Engineer: The target is an SH3 domain-containing protein from Acinetobacter, and the sequence shown may be one domain of it. Target sequence: MKFKVIKKYESQYKKPIVVTCGTKIEIGLEDEQWKGWFFCKTHDNRGWIPKQVIDFKSDTEGLIIKDYTAKELDAKKGDLIEKIVELNEWIWGVNQSTLDKGWIPLDVLQKCIEDK
The binder is a 93-residue minibinder. Starting sequence: GLFSEEELVEILKRAVASVRSGREEIEVDEEELIRALAQLIANKALLFRVGRRVMEALREEGIDEEITYGEVLFEIHILSHKYPEARRLAARQ

The two are predicted to dock like this:
């Protein structure tokens, strides 16, 4: 399924968090706008992690249950993005112009009419 | 009887600054902090507004020029669990 970028998107973080299954994390608050995204800290980094990869042990502690990176996708208006997975109003996708992968919010995308 | 938004920003700015500096003691009166936290627990919209203003203040004053909004909210969340009386007090409101 393909999406057209209708607004330029630039990555918000230069050093995105990367976690592997089994990583212990400290869990902060769910984002006000982006439901399902929690601000978390590891030993050496911090960032937004989707609840789907977290086993919540308490309100402040959890375990990563699936490898995840917060890497975001840079995209120019008019680029085509191939969706791989969709979570919590974001997609993990491939920019067809650059072949780069990352998270990009649905609110800068429009579904292509050639795909459903 | 509740703190104004400006008072909450000042209280939480000092509390977050203390935590971010690695100090064991928070540079805020404990009863004041508990009441401020309770007010924020009870009102999420206020919590988010205060969090943004605390981030801005910490950056502008040079206390933590790189702190992000998410990090401020994280520290407030952790503080609310360090002082469980805040959650109890919030539940009565």
């Amino acid at each position: 399924m393909k999406f057209k970028v209708i607004k330029k998107y630039e990555s918000q973080y230069k050093k995105p968090i990367v976690v592997t299954c089994g990583t212990k994390i400290e869990i902060g608050l769910e984002d006000e706008q982006w439901k399902g995204w929690f601000f978390c800290k590891t030993h050496d980094n911090r960032g937004w992690i989707p609840k789907q990869v977290i086993d919540f042990k308490s309100d402040t502690e959890g375990l990563i249950i699936k490898d995840y990176t917060a890497k975001e996708l840079d995209a120019k208006k008019g680029d085509l993005i191939e969706k791989i997975v969709e979570l919590n109003e974001w997609i993990w996708g491939v920019n067809q112009s650059t072949l780069d992968k990352g998270w990009i919010p649905l609110d800068v995308l429009q579904k292509c009419i050639e795909d459903k | 009887g509740l703190f104004s938004e400006e008072e909450l920003v000042e209280i939480l700015k000092r509390a977050v600054a203390s935590v971010r500096s690695g100090r064991e003691e928070i540079e805020v009166d404990e009863e004041e902090l508990i009441r401020a936290l309770a007010q924020l627990i009870a009102n999420k919209a206020l919590l988010f507004r205060v969090g943004r203003r605390v981030m801005e203040a910490l950056r502008e004053e040079g206390i933590d020029e790189e702190i992000t909004y998410g990090e401020v909210l994280f520290e407030i969340h952790i503080l609310s669990h360090k002082y469980p009386e805040a959650r109890r007090l919030a539940a009565r409101q």
How does the starting design sit on the target?

Analyst: Mostly through its helices 3 and 4. From helix 4, Phe74 lies against target residues Glu26, Ile27, Gly28, Phe39 and Lys41. Nearby, Glu71 and Glu75 form salt bridges with target Arg46 and Lys41, while His77 and His81 reach target Asp59. From helix 3, Leu47 meets target Leu29, Phe48 rests against target Glu32, and Arg52 forms a salt bridge with that same glutamate. One awkward spot is binder Arg20 in helix 1, which sits close to target Lys41, a like charge. Everything here, poses and rankings alike, is computed; nobody has measured whether any of these designs binds.

Engineer: The first candidate carries glutamine in place of Leu47, on helix 3. How does it fare?

Analyst: It ranks worse, so the starting design remains the template. Leu47 packs against target Leu29, but the model finds no reliable placement for Gln47. A likely reason is polarity: glutamine is a poorer partner than leucine for a greasy side chain.

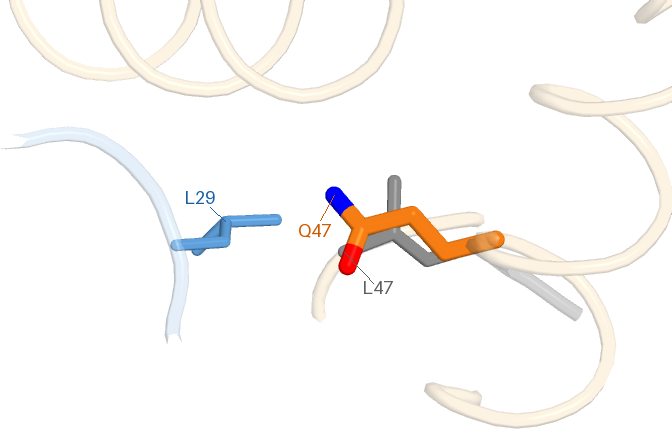
Close-up of glutamine (orange) in place of Leu47 (gray), with target Leu29 in blue. The close-ups each come from a single predicted structure, whose polar contacts are dashed; the discussion ignores those that don't recur across predictions.

Engineer: Next is aspartate in place of Thr68, in the loop before helix 4. What does the added charge do?

Analyst: This candidate ranks better and becomes the template. Thr68 only grazes target Phe39, whereas Asp68 hydrogen-bonds to target Tyr13 and forms a salt bridge with target Arg46. Opposite charges attract, which may contribute, but one swap can't tell us whether the new contacts matter or threonine was simply a poor fit.

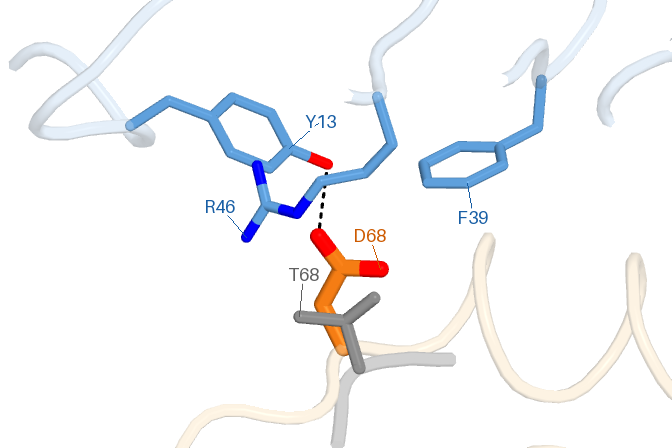
Close-up of aspartate in place of Thr68, with target Tyr13, Phe39 and Arg46.

Engineer: With Asp68 kept, consider lysine in place of Arg52 on helix 3. Is one positive charge as good as another there?

Analyst: The two rank about level, and the template stays unchanged. Arg52 has a salt bridge with target Glu32, while Lys52 shows no lasting contact with the target. Since the ranking hardly moves, that particular salt bridge seems to add little in this context.

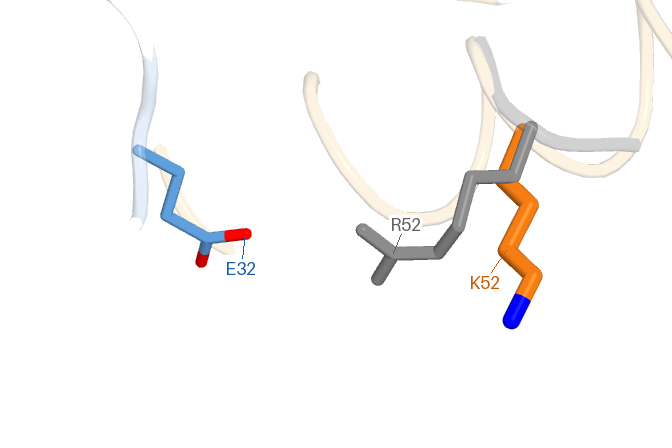
Close-up of lysine in place of Arg52, with target Glu32.

Engineer: Now methionine in place of Phe74, in the middle of the helix 4 contact. Both side chains are nonpolar, so does the swap hold?

Analyst: No, it ranks far worse, and Phe74 stays. The phenylalanine touches Glu26, Ile27, Gly28, Phe39 and Lys41 of the target; Met74 has no dependable pose. Methionine is greasy but lacks an aromatic ring, so the ring itself may be what this site needs.

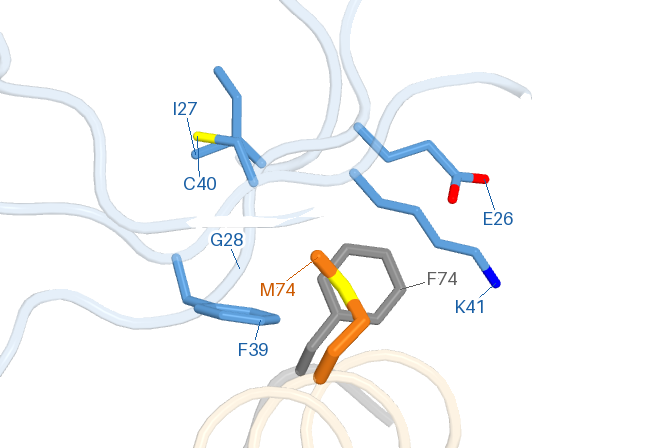
Close-up of methionine in place of Phe74, with target Glu26, Ile27, Gly28, Phe39, Cys40 and Lys41.

Engineer: The next candidate has two mutations: phenylalanine in place of Leu47, and arginine in place of Tyr69 at the start of helix 4. What happens?

Analyst: The pair is predicted to bind more weakly, and neither mutation is kept. Both new side chains do find partners: Phe47 packs against target Leu29, which Leu47 hardly reaches in this template, and Arg69 forms a salt bridge with target Asp31. Elsewhere, though, Arg52 loses its salt bridge with Glu32, and Glu71 shifts from packing on Arg46 toward Lys41. That rearrangement may offset the gains, but the two mutations can't be judged separately.

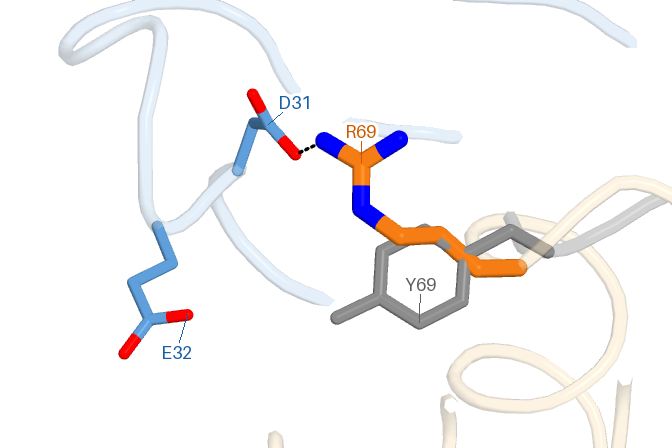
Close-up of arginine in place of Tyr69, with target Asp31 and Glu32.

Engineer: Back to position 74, this time with asparagine in place of Phe74. What does a small polar side chain do there?

Analyst: The predicted loss is large, and the template keeps Phe74. The broad contact made by phenylalanine has no trustworthy replacement in the model. Asparagine is smaller, polar and not aromatic, so it probably can't fill the same role.

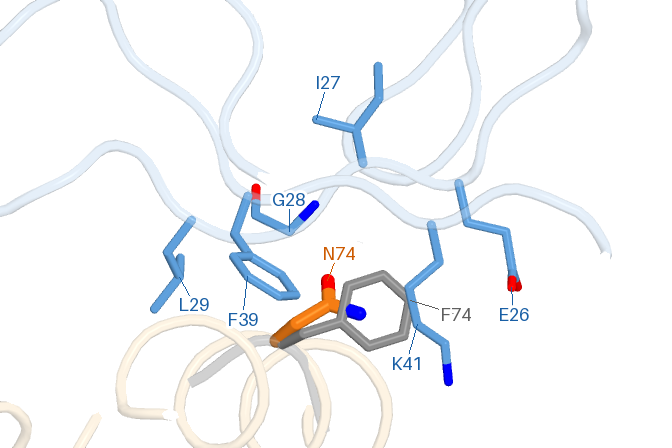
Close-up of asparagine in place of Phe74, laid onto the earlier design's pose, with target Glu26, Ile27, Gly28, Leu29, Phe39 and Lys41.

Engineer: What if glycine takes the place of Asp68, removing that side chain altogether?

Analyst: The ranking barely changes, and the template keeps Asp68. Glycine loses both the hydrogen bond to target Tyr13 and the salt bridge with target Arg46, apparently at little cost. So those contacts don't fully explain why aspartate outranked threonine; perhaps threonine was mildly unfavorable in this loop.

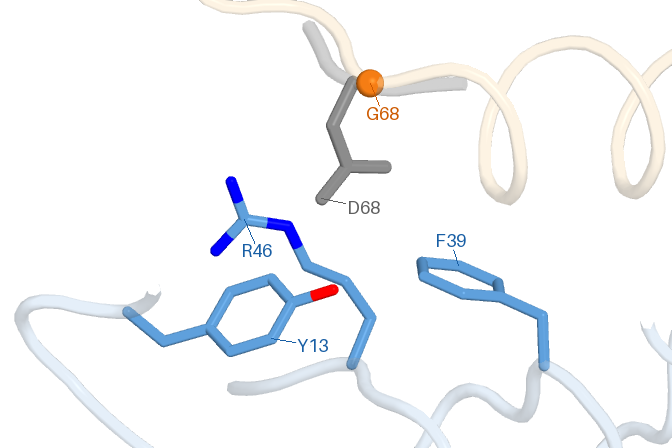
Close-up of glycine in place of Asp68, with target Tyr13, Phe39 and Arg46.

Engineer: On helix 3, tryptophan in place of Phe48 offers a larger aromatic surface. Does that help?

Analyst: It ranks worse, and Phe48 stays. Trp48 touches both Asp31 and Glu32 of the target, where Phe48 touches only Glu32. More contact doesn't bring a better ranking, and the bulkier ring may simply fit less well.

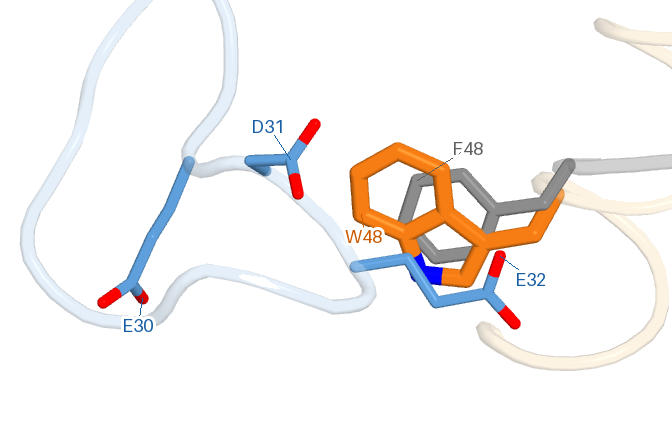
Close-up of tryptophan in place of Phe48, with target Glu30, Asp31 and Glu32.

Engineer: Another pair: tyrosine in place of Phe48, together with tryptophan in place of Glu75 on helix 4. How does this candidate rank?

Analyst: Higher than the template, so both mutations are carried forward. Tyr48 keeps the packing on target Glu32 and adds a hydrogen bond to the backbone of target Glu30. Trp75 gives up glutamate's salt bridge with target Lys41 and packs against that lysine instead. Leu47 also regains target Leu29, Arg20 is no longer crowded against Lys41, and Glu71 stops packing on Arg46. Tyrosine's mix of aromatic ring and polar group plausibly suits its spot, but the gain belongs to the pair.

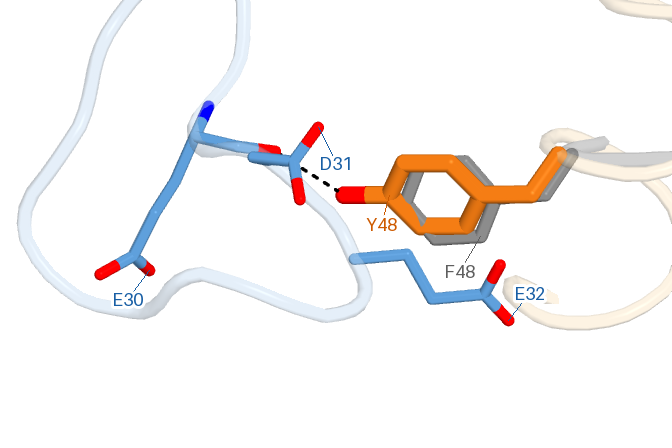
Close-up of tyrosine in place of Phe48, with target Glu30, Asp31 and Glu32.

Engineer: On this new template, take isoleucine in place of Val54 on helix 3 together with methionine in place of Phe74. What is the result?

Analyst: Far worse, and both are dropped. Val54 has no steady contact with the target, while Phe74 still makes its wide one; neither replacement is placed with confidence. Methionine alone at position 74 also ranked far worse on an earlier template, which fits a need for the aromatic ring, though this pair doesn't isolate isoleucine's effect.

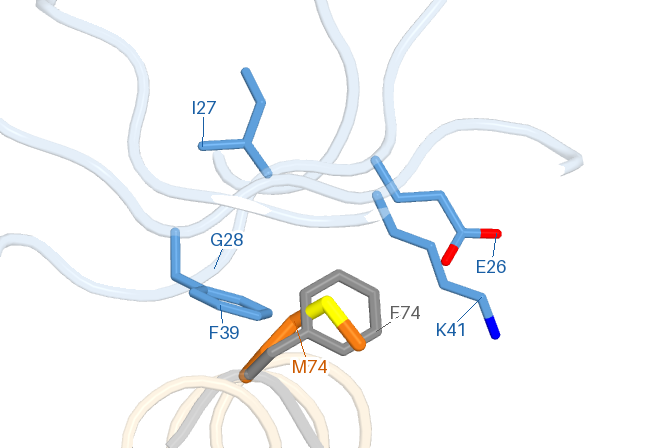
Close-up of methionine in place of Phe74, with target Glu26, Ile27, Gly28, Phe39 and Lys41.

Engineer: Then a subtle one: aspartate in place of Glu71, on helix 4. The charge is the same and the side chain shorter. Does it matter?

Analyst: It does in the ranking, which is worse, so Glu71 remains. Yet Asp71 keeps the salt bridges with target Lys41 and Arg46 and the packing on Phe39, and it also packs on Arg46. The backbone of binder Glu66 even gains a hydrogen bond to Arg46. The listed contacts don't explain the loss.

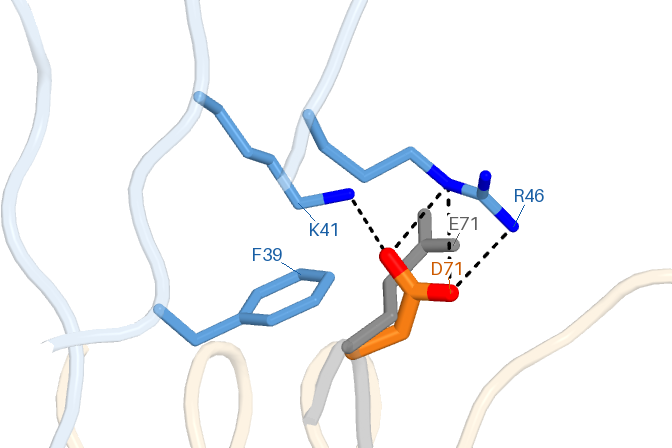
Close-up of aspartate in place of Glu71, with target Phe39, Lys41 and Arg46.

Engineer: What about phenylalanine at two helix 3 positions, replacing both Tyr48 and Arg52?

Analyst: That candidate ranks far worse, and the template holds. Tyr48 loses its hydrogen bond to the Glu30 backbone and its packing on Glu32, while Arg52 was only brushing Glu32 to begin with. Neither phenylalanine has a clear pose. Two polar groups disappear beside an acidic stretch of the target, which may hurt, but the pair leaves the blame unassigned.

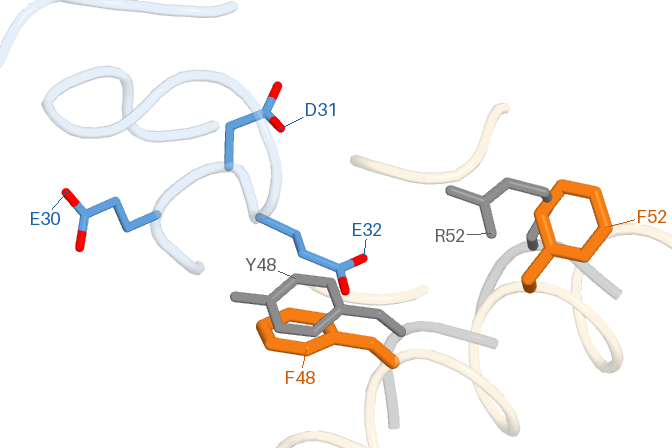
Close-up of phenylalanine in place of both Tyr48 and Arg52, with target Glu30, Asp31 and Glu32.

Engineer: Position 74 again, now tyrosine in place of Phe74. The ring stays and a hydroxyl is added. Is that tolerated?

Analyst: Not in the predictions: it ranks far worse. Tyr74 keeps every contact phenylalanine had and adds a hydrogen bond to target Glu26, while Leu47 loses Leu29 and His81 loses its hydrogen bond to Asp59. The added polar group may be unwelcome in this snug contact, so Phe74 stays.

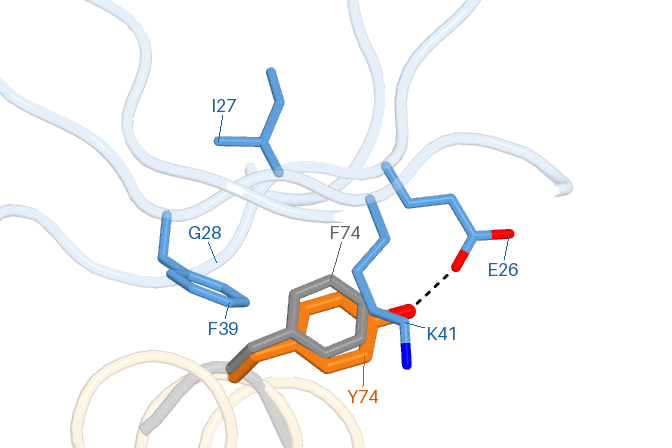
Close-up of tyrosine in place of Phe74, with target Glu26, Ile27, Gly28, Phe39 and Lys41.

Engineer: The next candidate reverses a charge on helix 3, with glutamate in place of Arg59, and puts arginine in place of His77 on helix 4. How does it do?

Analyst: There is a large predicted loss, and neither mutation is kept. Arg59 has no steady target contact, whereas His77 packs on Gly28 and Leu29 and hydrogen-bonds to the backbone of Asp59. Neither new side chain is placed reliably. Arginine's larger size and full charge may not suit the histidine site, but this pair can't prove it.

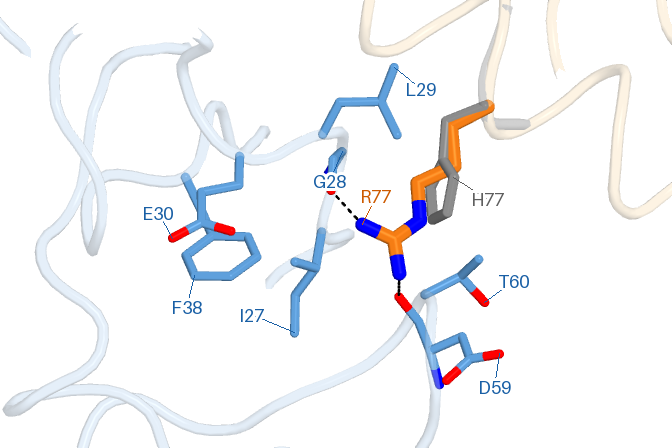
Close-up of arginine in place of His77, with target Ile27, Gly28, Leu29, Glu30, Phe38, Asp59 and Thr60.

Engineer: And asparagine in place of Tyr48 combined with glycine in place of His81, near the end of helix 4?

Analyst: This one also falls far below the template, which is unchanged. Tyr48 has its contacts with Glu30 and Glu32 to lose; His81 has a hydrogen bond to Asp59 and packing on Asp59 and Thr60. The model recovers neither set with confidence. Both mutations remove a ring, a plausible shared weakness, though their separate costs are unknown.

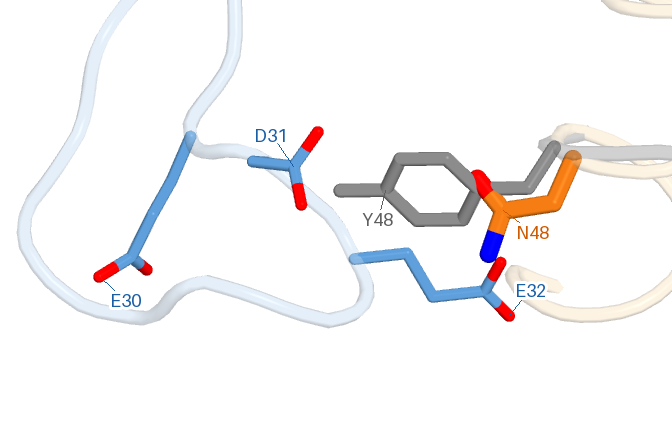
Close-up of asparagine in place of Tyr48, laid onto the earlier design's pose, with target Glu30, Asp31 and Glu32.

Engineer: Now alanine in place of Met55, a helix 3 residue with no steady contact with the target. Can it matter?

Analyst: Yes, it ranks better, and Ala55 joins the template. Alanine doesn't touch the target either, so any effect must be indirect. Asp68 now hydrogen-bonds to and packs on target Trp48, and Tyr69 hydrogen-bonds to target Asp31, while Leu47 lets go of Leu29. The smaller side chain may let the binder settle differently, but the contacts don't show how.

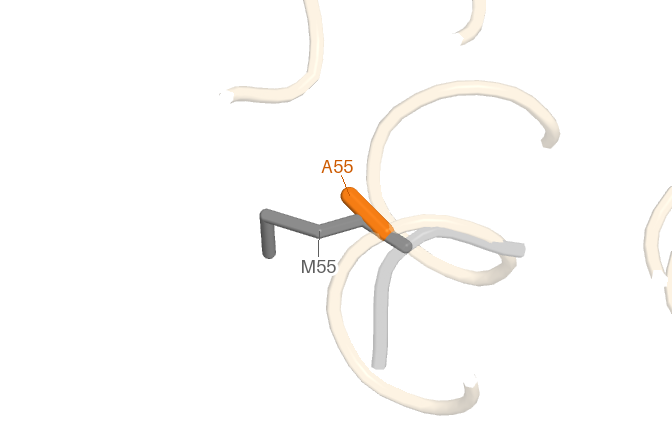
Close-up of alanine in place of Met55, with no target residue close enough to be drawn.

Engineer: Target Glu30, Asp31 and Glu32 are all acidic. Does lysine in place of Tyr48 exploit that?

Analyst: It ranks far worse, so Tyr48 stays. Lys48 has no confident position, and tyrosine's packing on Glu32 and hydrogen bond to the Glu30 backbone go unreplaced. Opposite charge alone apparently doesn't make up for the lost aromatic ring.

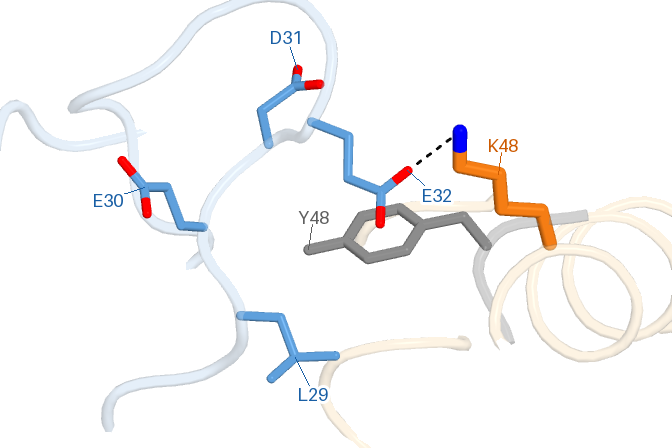
Close-up of lysine in place of Tyr48, with target Leu29, Glu30, Asp31 and Glu32.

Engineer: Finally, methionine in place of Gly70, near the start of helix 4?

Analyst: It is predicted to bind much more weakly, and Gly70 is retained. The glycine only skims target Phe39 and Trp48, and the model can't settle Met70. There may be too little room for a long side chain so close to the target.

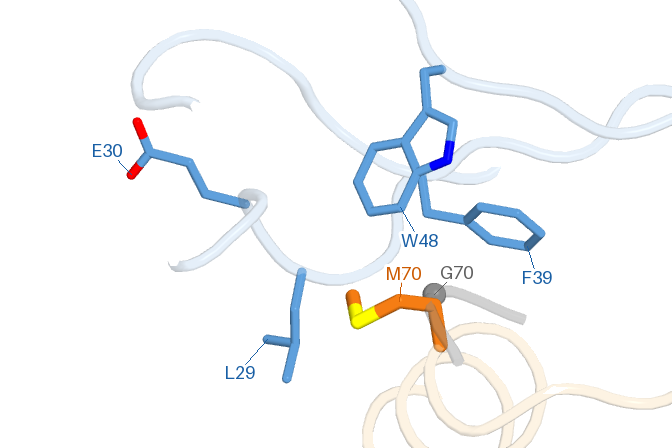
Close-up of methionine in place of Gly70, with target Leu29, Glu30, Phe39 and Trp48.

Engineer: So which design comes out on top?

Analyst: The template carrying Tyr48, Ala55, Asp68 and Trp75, which ranks far better than the starting design. Its predicted interface is confident, with Phe74 still at the center of helix 4's contact and Arg52 in a salt bridge with target Glu32. Final sequence: GLFSEEELVEILKRAVASVRSGREEIEVDEEELIRALAQLIANKALLYRVGRRVAEALREEGIDEEIDYGEVLFWIHILSHKYPEARRLAARQ

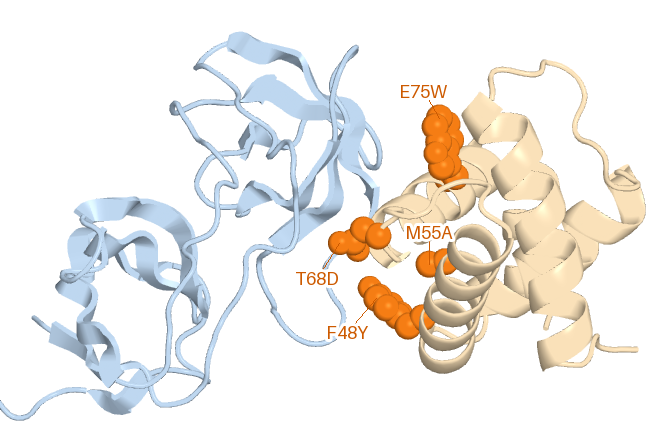
The whole final complex, with the target pale blue, the binder pale orange and the side chains that differ from the start shown as orange spheres.

Engineer: What does this target want from a binder?

Analyst: Above all, the predictions favor phenylalanine at position 74, against target Ile27, Gly28 and their neighbors: methionine, asparagine and tyrosine all rank far worse, so both the ring and its lack of a polar group seem to count. Position 48, facing Glu30 and Glu32, favors a mid-sized aromatic. Tyrosine is in the best design, though it arrived alongside Trp75; tryptophan ranks worse than phenylalanine, and lysine is far worse than tyrosine.

Near target Lys41 and Arg46, glutamate at 71 is preferred to aspartate. Trp75 packs well on Lys41 in the model, but its own share of the gain is unknown. At 68, aspartate outranks threonine, with glycine about equal to aspartate, so its charge looks optional. Arg52 also tolerates lysine, at least in the earlier template.

Keep His77 and His81 by Asp59 as a cautious default, since they were changed only within losing pairs. Leave Gly70 small, and avoid glutamine at 47. Ala55 is a reminder that a residue away from the interface can shift the ranking too. All of this is what the predictions favor, and only experiments can show whether it holds.